# Reading a minibinder's interface with thioredoxin

The target is a thioredoxin from Gammaproteobacteria: MHLVCSHCGAINRSPDDKDISAAKCGKCQEPIYSNSPIDLNDNTFYRYIEKNDLPVIVDFWASWCGPCKAMAPTFEKVASESDSILFAKVNTENAPSVSADAVIRSIPTLIFFHKGREIDRISGGLGEMQLKQWIMQSISKLGE

The starting design is a 63-residue minibinder: MSYKEQLRKIKRYMELLEEEYAATKARKFADEEFKKRQLEFIESIYKFSLKRYKKTLKKYLAQ

Predicted starting complex, target first:
């Protein structure tokens, strides 16, 4: 499978049966996979969403958004527990092109992507149980 | 994507933002400061999108 390095953005090929949590980038030697959400912006979003073979969940947020900040620890925790889904966040204050292209009308908004395609979205702050349930629902839509 | 298709998509998004603005303005919020910030967020994206529309239109007309 192809994975985008969470540190330098280089595209790496990893065997499908290999544990990716220990894999290192061939370009920068940093870990390819991150256990915490990575920051994306107008310059890094499209490569990450389009070139990863794993699904990517993106949290669209802003610093003034109380519900966004309240959800952030939950998003971090769920990311740390996953080994098959990539987690990212976009600060809409600094990513107007991505926000417009993703048709963001309110925040927080979570979008589940796979190979550049939006699979599902949900708006509003989620608790841990709701977040996990939404992720499972989104995974089931990959098979449809 | 053609400039004509880009213009159509930008215009559609601006229409959705207008609808969202009106809905947000009419809705009652427990936190009025949060409501104000949501309206400002929608306005900011709308202004950005309008700038993209004008720029794309200029390129379309120049071809």
């Amino acid at each position: 499978m192809h994975l985008v390095c969470s540190h330098c953005g280089a595209i790496n090929r990893s065997p499908d049966d290999k544990d990716i949590s220990a894999a290192k980038c061939g370009k920068c030697q940093e870990p390819i996979y991150s256990n915490s959400p990575i920051d994306l912006n107008d310059n890094t979003f499209y490569r990450y969403i389009e070139k990863n073979d794993l699904p990517v969940i993106v949290d669209f947020w802003a610093s003034w958004c109380g519900p966004c900040k309240a959800m952030a620890p939950t998003f971090e925790k769920v990311a740390s527990e996953s080994d098959s889904i990539l987690f990212a966040k976009v600060n809409t204050e600094n990513a107007p092109s991505v926000s417009a292209d993703a048709v963001i009308r309110s925040i927080p908004t979570l979008i589940f992507f796979h190979k550049g395609r939006e699979i599902d979205r949900i708006s509003g702050g989620l608790g841990e149980m709701q977040l996990k349930q939404w992720i499972m629902q989104s995974i089931s839509k990959l098979g449809e | 994507m053609s400039y004509k298709e880009q213009l159509r998509k930008i215009k559609r998004y601006m229409e959705l933002l207008e609808e969202e603005y009106a809905a947000t303005k009419a809705r009652k919020f427990a936190d009025e400061e949060f409501k104000k910030r949501q309206l400002e967020f929608i306005e900011s994206i709308y202004k950005f999108s309008l700038k993209r529309y004008k720029k794309t239109l200029k390129k379309y007309l120049a071809q």

The site spans the target's Trp64 to Pro67, in thioredoxin's redox motif, along with Thr92, a helical patch from Pro96 to Asp101, and the loop from Val103 to Ile107. The binder meets it with helices 1 and 2. All structures and binding outcomes here are computed, and none has been measured. Each mutant is compared with the running best, initially the starting design.

## Helix 2 along the target's Trp64 and Pro96

The first mutant combines F34M, F41M and F48L. Phe34 rests against the target's Trp64, Cys65 and Pro67; Phe41 against its Trp64, Thr92, Ile104, Ser106 and Ile107; and Phe48 against its Pro96 and Ser97. The model expects binding to fall. It cannot place this mutant reliably. Losing the broad aromatic faces probably costs packing, though no single change can be blamed.

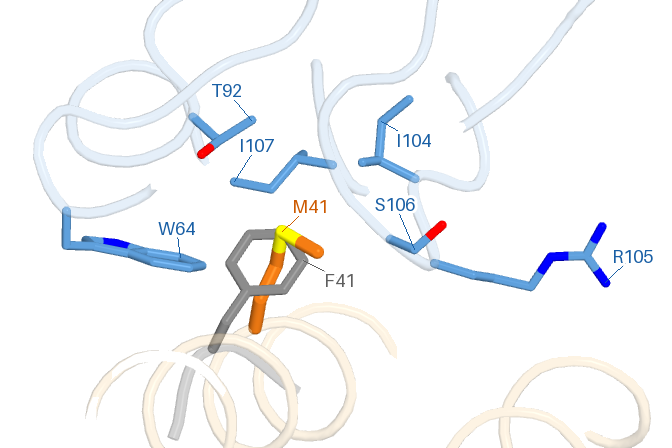
F41M near the target's Trp64, Thr92 and Ile104 to Ile107, with the old side chain gray, the new one orange and the target's residues blue. The close-ups each come from a single predicted structure, whose polar contacts are dashed; only those that persist from model to model count as bonds in the text.

R37F replaces an arginine lying against the target's Trp64. This variant should bind about as well as the running best, which stays in place. Its position on the target is uncertain, so there is no evidence that the two rings stack.

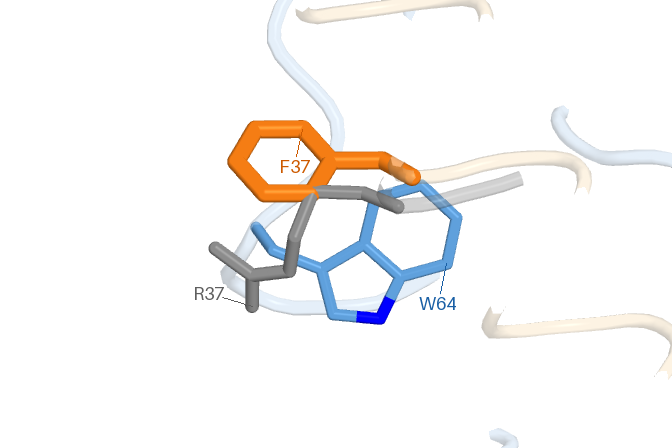
R37F beside the target's Trp64.

R37E instead reverses the charge of that Trp64 neighbor. For predicted binding, the change is roughly neutral, and it is not kept. Glu37 only grazes the target's Trp64, Cys65 and Gly66, while the binder's Phe41 gains contact with the target's Arg105. Arginine seems dispensable here.

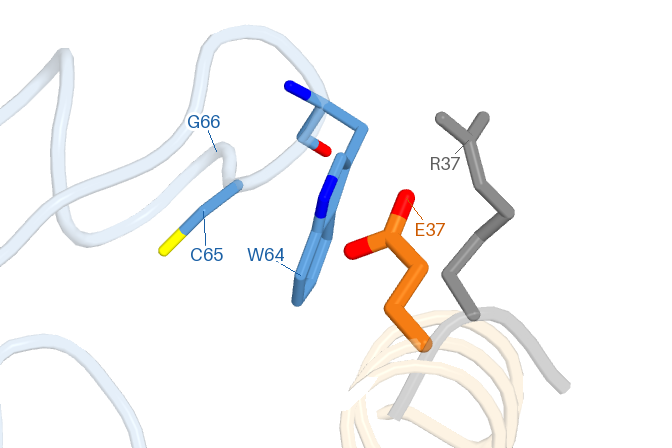
R37E with the target's Trp64, Cys65 and Gly66.

F41I alters the ring lying between the target's Trp64, Thr92 and the Ile104 loop. Predicted affinity goes down, and no dependable complex emerges. Isoleucine is hydrophobic too, but its shorter, branched shape probably cannot span the same surface.

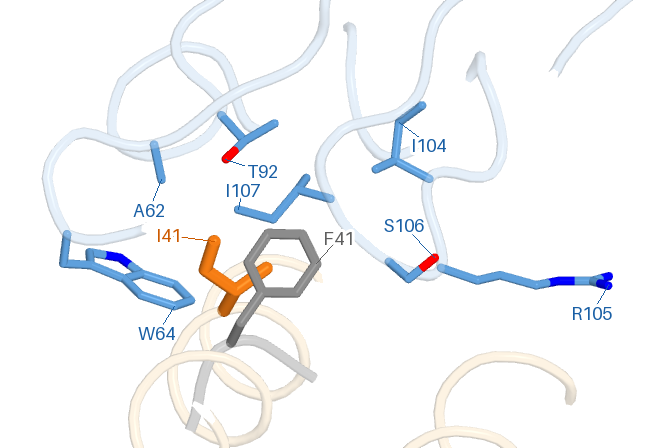
F41I among target residues including Trp64, Thr92, Ile104 and Ile107.

Q38I changes a glutamine that also leans on the target's Trp64. The binder's modelled hold is weaker, and its placement is unclear. Isoleucine cannot make side-chain hydrogen bonds, which may matter beside the target's exposed loop backbone.

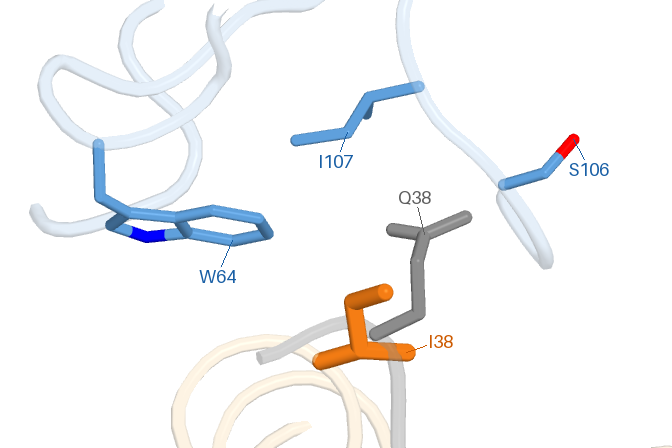
Q38I with the target's Trp64, Ser106 and Ile107.

F48M replaces the ring covering the target's Pro96 and Ser97. The computed verdict is impaired binding, without a trustworthy arrangement to inspect. Aromatic faces sit well against proline rings, and flexible methionine may be a poor substitute.

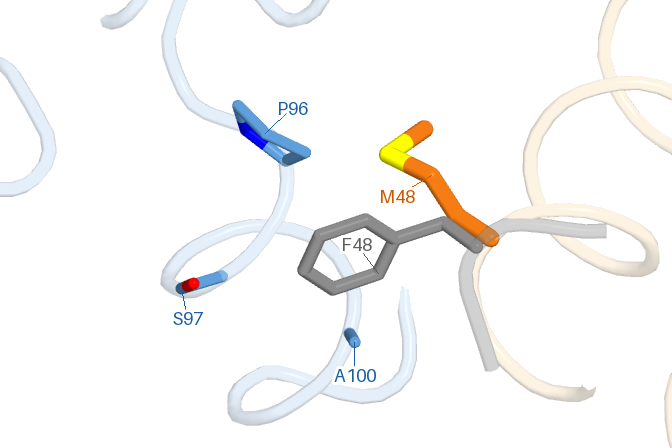
F48M near the target's Pro96, Ser97 and Ala100.

## Both helices along the target's Asp101 to Arg105

Y13V, E20F and F48S come together. Tyr13 touches the target's Ala100 and Val103 and hydrogen-bonds to its Ile104 backbone, Glu20 meets its Arg105, and Phe48 covers its Pro96 and Ser97. The model expects binding to drop and settles on no clear complex. Two rings, a hydrogen-bonding group and a negative charge go at once, and any could matter.

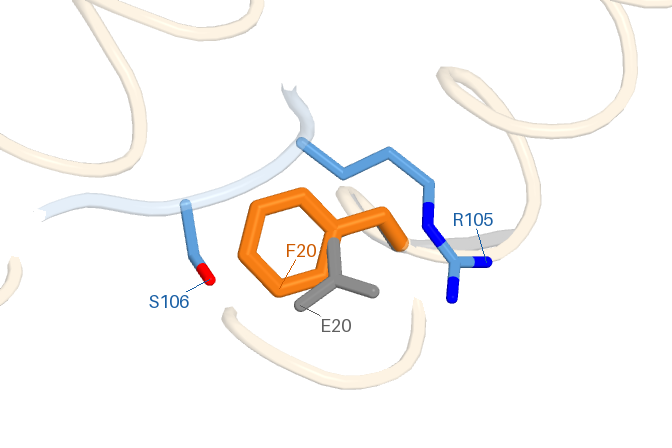
E20F near the target's Arg105 and Ser106, with the variant laid onto the earlier design's pose.

E20Y changes only the glutamate beside the target's Arg105. This variant should bind less tightly than the running best. Its docking is uncertain, but a plausible reading is that the arginine prefers a negative partner to a bulky ring.

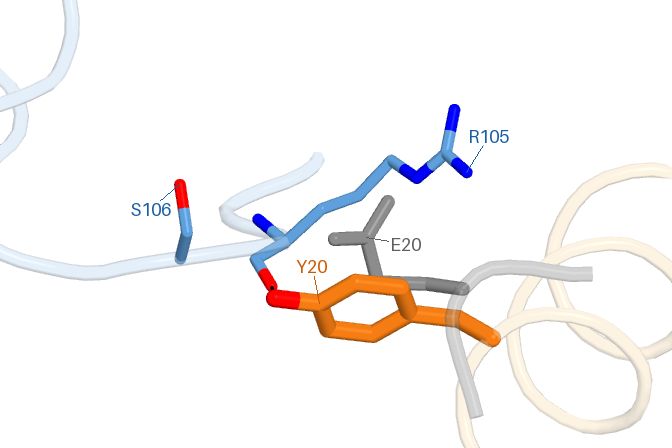
E20Y with the target's Arg105 and Ser106.

L16F enlarges a leucine that just brushes the target's Val103 and Arg105. The change is predicted to be detrimental, and the binder has no well-defined placement. A light contact need not mean spare room, and the ring may crowd the loop.

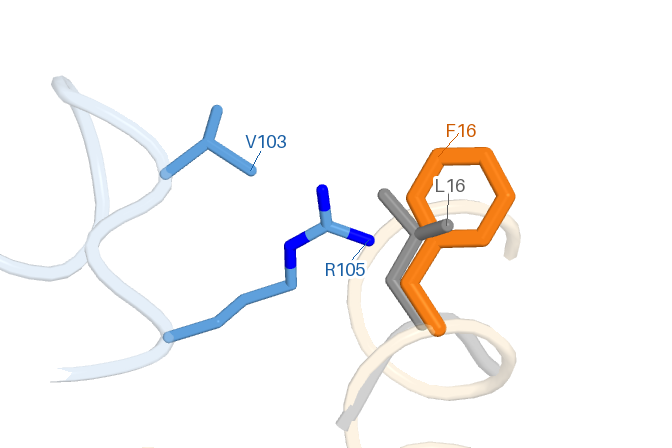
L16F near the target's Val103 and Arg105.

R52F replaces the arginine that forms a salt bridge with the target's Asp101. Predicted affinity declines, with no reliable structure. Phenylalanine cannot pair with a carboxylate, so the lost bridge is a likely cause.

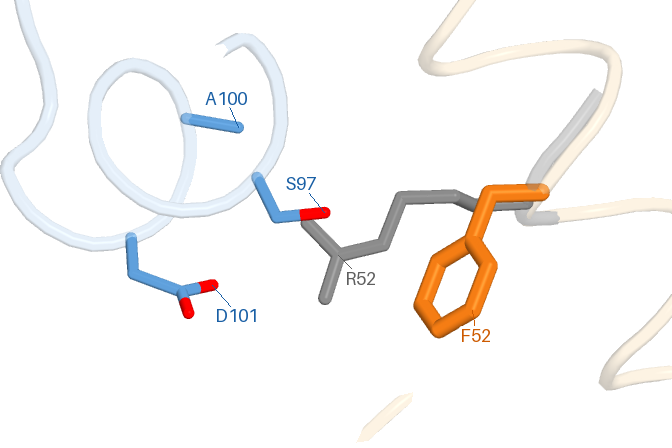
R52F near the target's Ser97, Ala100 and Asp101, with the variant laid onto the earlier design's pose.

## The rim near the target's Trp64 and the binder's outer surface

The next mutant combines E18K, K36E and R37G. Glu18 and Lys36 make no lasting target contact, while Arg37 lies against the target's Trp64. The binder's predicted hold is much stronger, and this becomes the running best.

Lys18 and Glu36 also stay off the target, and Gly37 only skims its Trp64. Elsewhere on the binder, Gln38 gains the target's Ser106, Ile45 gains its Pro96, and Phe41 trades its Trp64 and Ser106 for Arg105. Removing a long side chain may let helix 2 settle differently, but the charge swaps could contribute, so no change earns the credit alone.

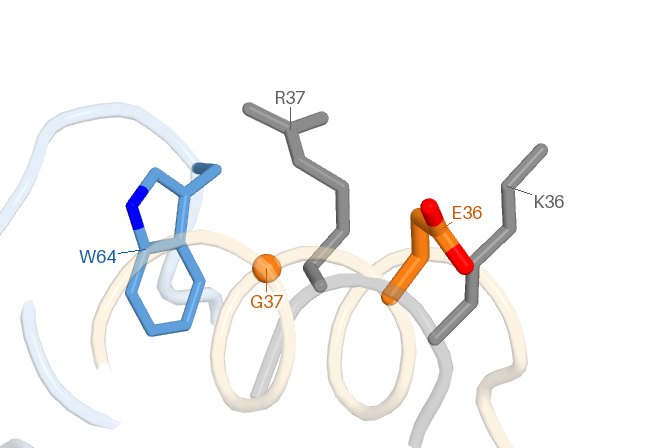
R37G and K36E, with the target's Trp64.

A26K changes an alanine with no regular target contact. The computed verdict is essentially no change, and the running best stands. Lys26 makes no lasting contact either, which probably explains the indifference.

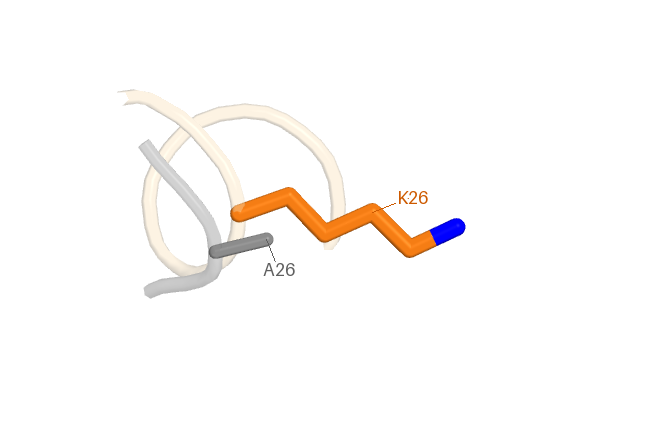
A26K, with no target residue close enough to be drawn.

## Helix 2 against the target's backbone

I42Q replaces an isoleucine in glancing contact with the target's Arg105. The model expects binding to rise, and the change is carried forward. Gln42 hydrogen-bonds to the backbone of that arginine. Its amide apparently turns a marginal contact into a specific one.

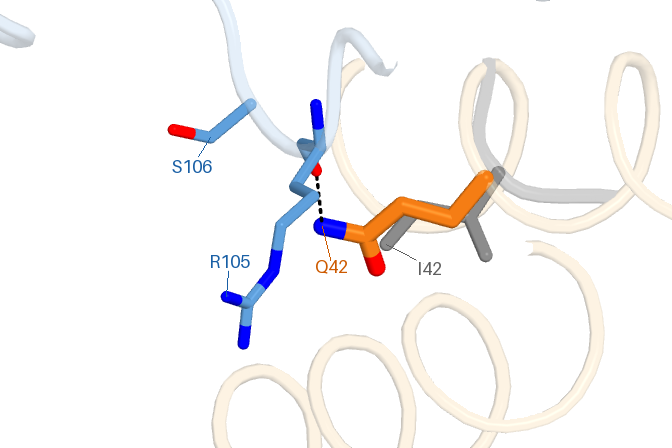
I42Q with the target's Arg105 and Ser106.

I45Q replaces an isoleucine resting on the target's Pro96 and Ala100. This variant should bind more tightly than the running best, and it takes over. Gln45 gives up Ala100 but stays against Pro96 and hydrogen-bonds to its backbone. Glutamine probably suits this spot because its methylenes can pack while its amide satisfies a polar group.

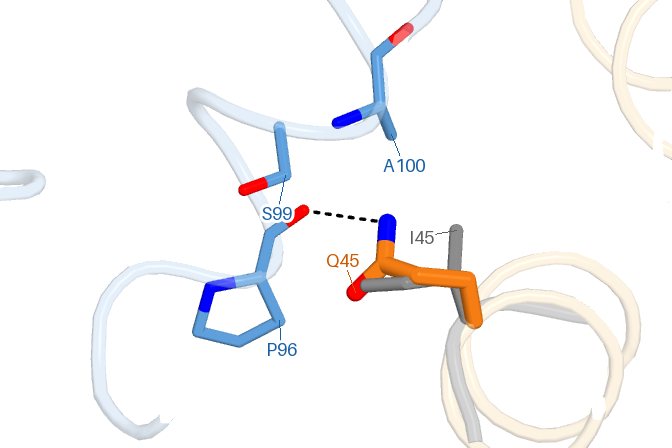
I45Q with the target's Pro96, Ser99 and Ala100.

## The flanks and center of the site

L16D, F48L and R52I are made together. Leu16 now lies against the target's Arg105, Phe48 covers its Pro96, Ser97 and Ala100, and Arg52 pairs with its Asp101. For predicted binding, the combination is strongly detrimental and is dropped.

Asp16 adds a salt bridge to the target's Arg105, but Leu48 keeps only Pro96 and Ile52 loses steady contact. The binder's Lys9 reaches the target's Asp101 backbone, its Gln38 loses Ile107, and its Phe41 shifts from Arg105 to Trp64. The losses at 48 and 52 echo the earlier single changes and may outweigh the new bridge, although Asp16 could itself be costly.

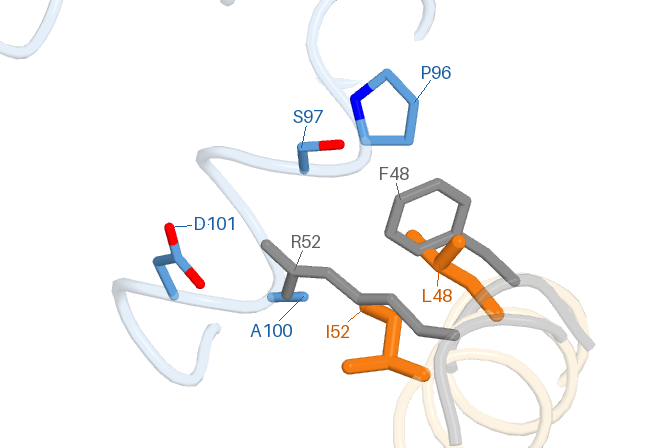
F48L and R52I with the target's Pro96, Ser97, Ala100 and Asp101.

E33K, Q38N and F41Y form another mutant. Glu33 brushes the target's Trp64. Gln38 touches its Trp64, Ser106 and Ile107 and hydrogen-bonds to the Ile107 backbone, while Phe41 contacts its Thr92, Ser99, Ile104, Arg105 and Ile107. Predicted affinity stays about the same, so the changes are not kept.

Lys33 remains peripheral, and Asn38 keeps the hydrogen bond but no longer packs against the target's Ile107. Tyr41 loses the target's Ser99 and adds a hydrogen bond to its Ile104 backbone. The binder's Phe34 gains the target's Pro108, while its Phe48 loses Ala100. Retaining an amide and a ring likely preserves the essentials, though gains and losses could be cancelling.

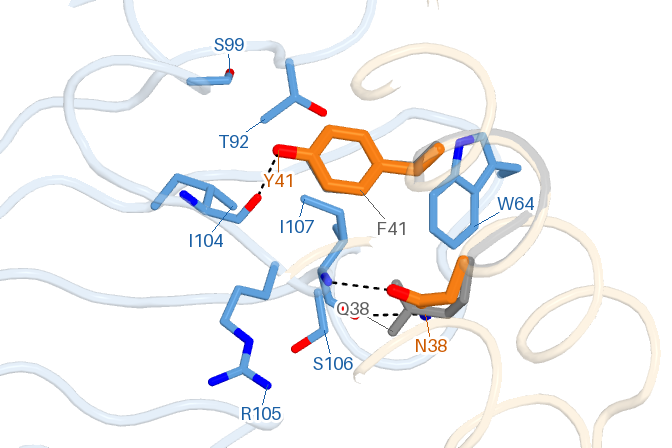
F41Y and Q38N among target residues including Trp64, Thr92, Ile104 and Ile107.

## What this thioredoxin wants from a binder

The best design overall carries E18K, K36E, R37G, I42Q and I45Q. It has a confidently modelled interface and is predicted to bind far better than the start.

Its sequence is: MSYKEQLRKIKRYMELLKEEYAATKARKFADEEFKEGQLEFQESQYKFSLKRYKKTLKKYLAQ

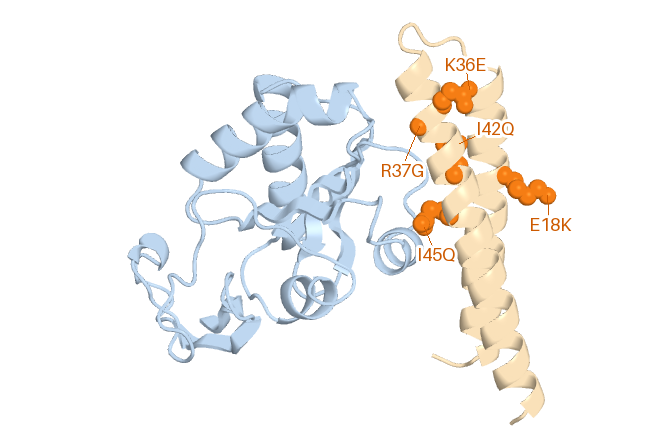
The whole final complex, with the target pale blue, the binder pale orange and side chains that differ from the start as orange spheres.

The predictions favor aromatic rings at binder position 41, against the target's Thr92 and Ile104 loop, and at 48, over its Pro96. Tyr13 and Phe34 add aromatic contacts with the target's Ile104 and Trp64 regions, though neither was changed alone.

They also favor amides that reach the target's backbone: binder Gln38 to Ile107, Gln42 to Arg105 and Gln45 to Pro96. Opposite charges complete the interface, with the binder's Glu20 pairing with the target's Arg105 and its Arg52 with Asp101. Leucine fits at binder position 16, and glycine serves at 37, at least alongside Lys18 and Glu36.

The changes to avoid, on these predictions, are aliphatic replacements at 41 or 48, isoleucine at 38, a bulky ring at 16, and uncharged rings in place of the charges at 20 and 52.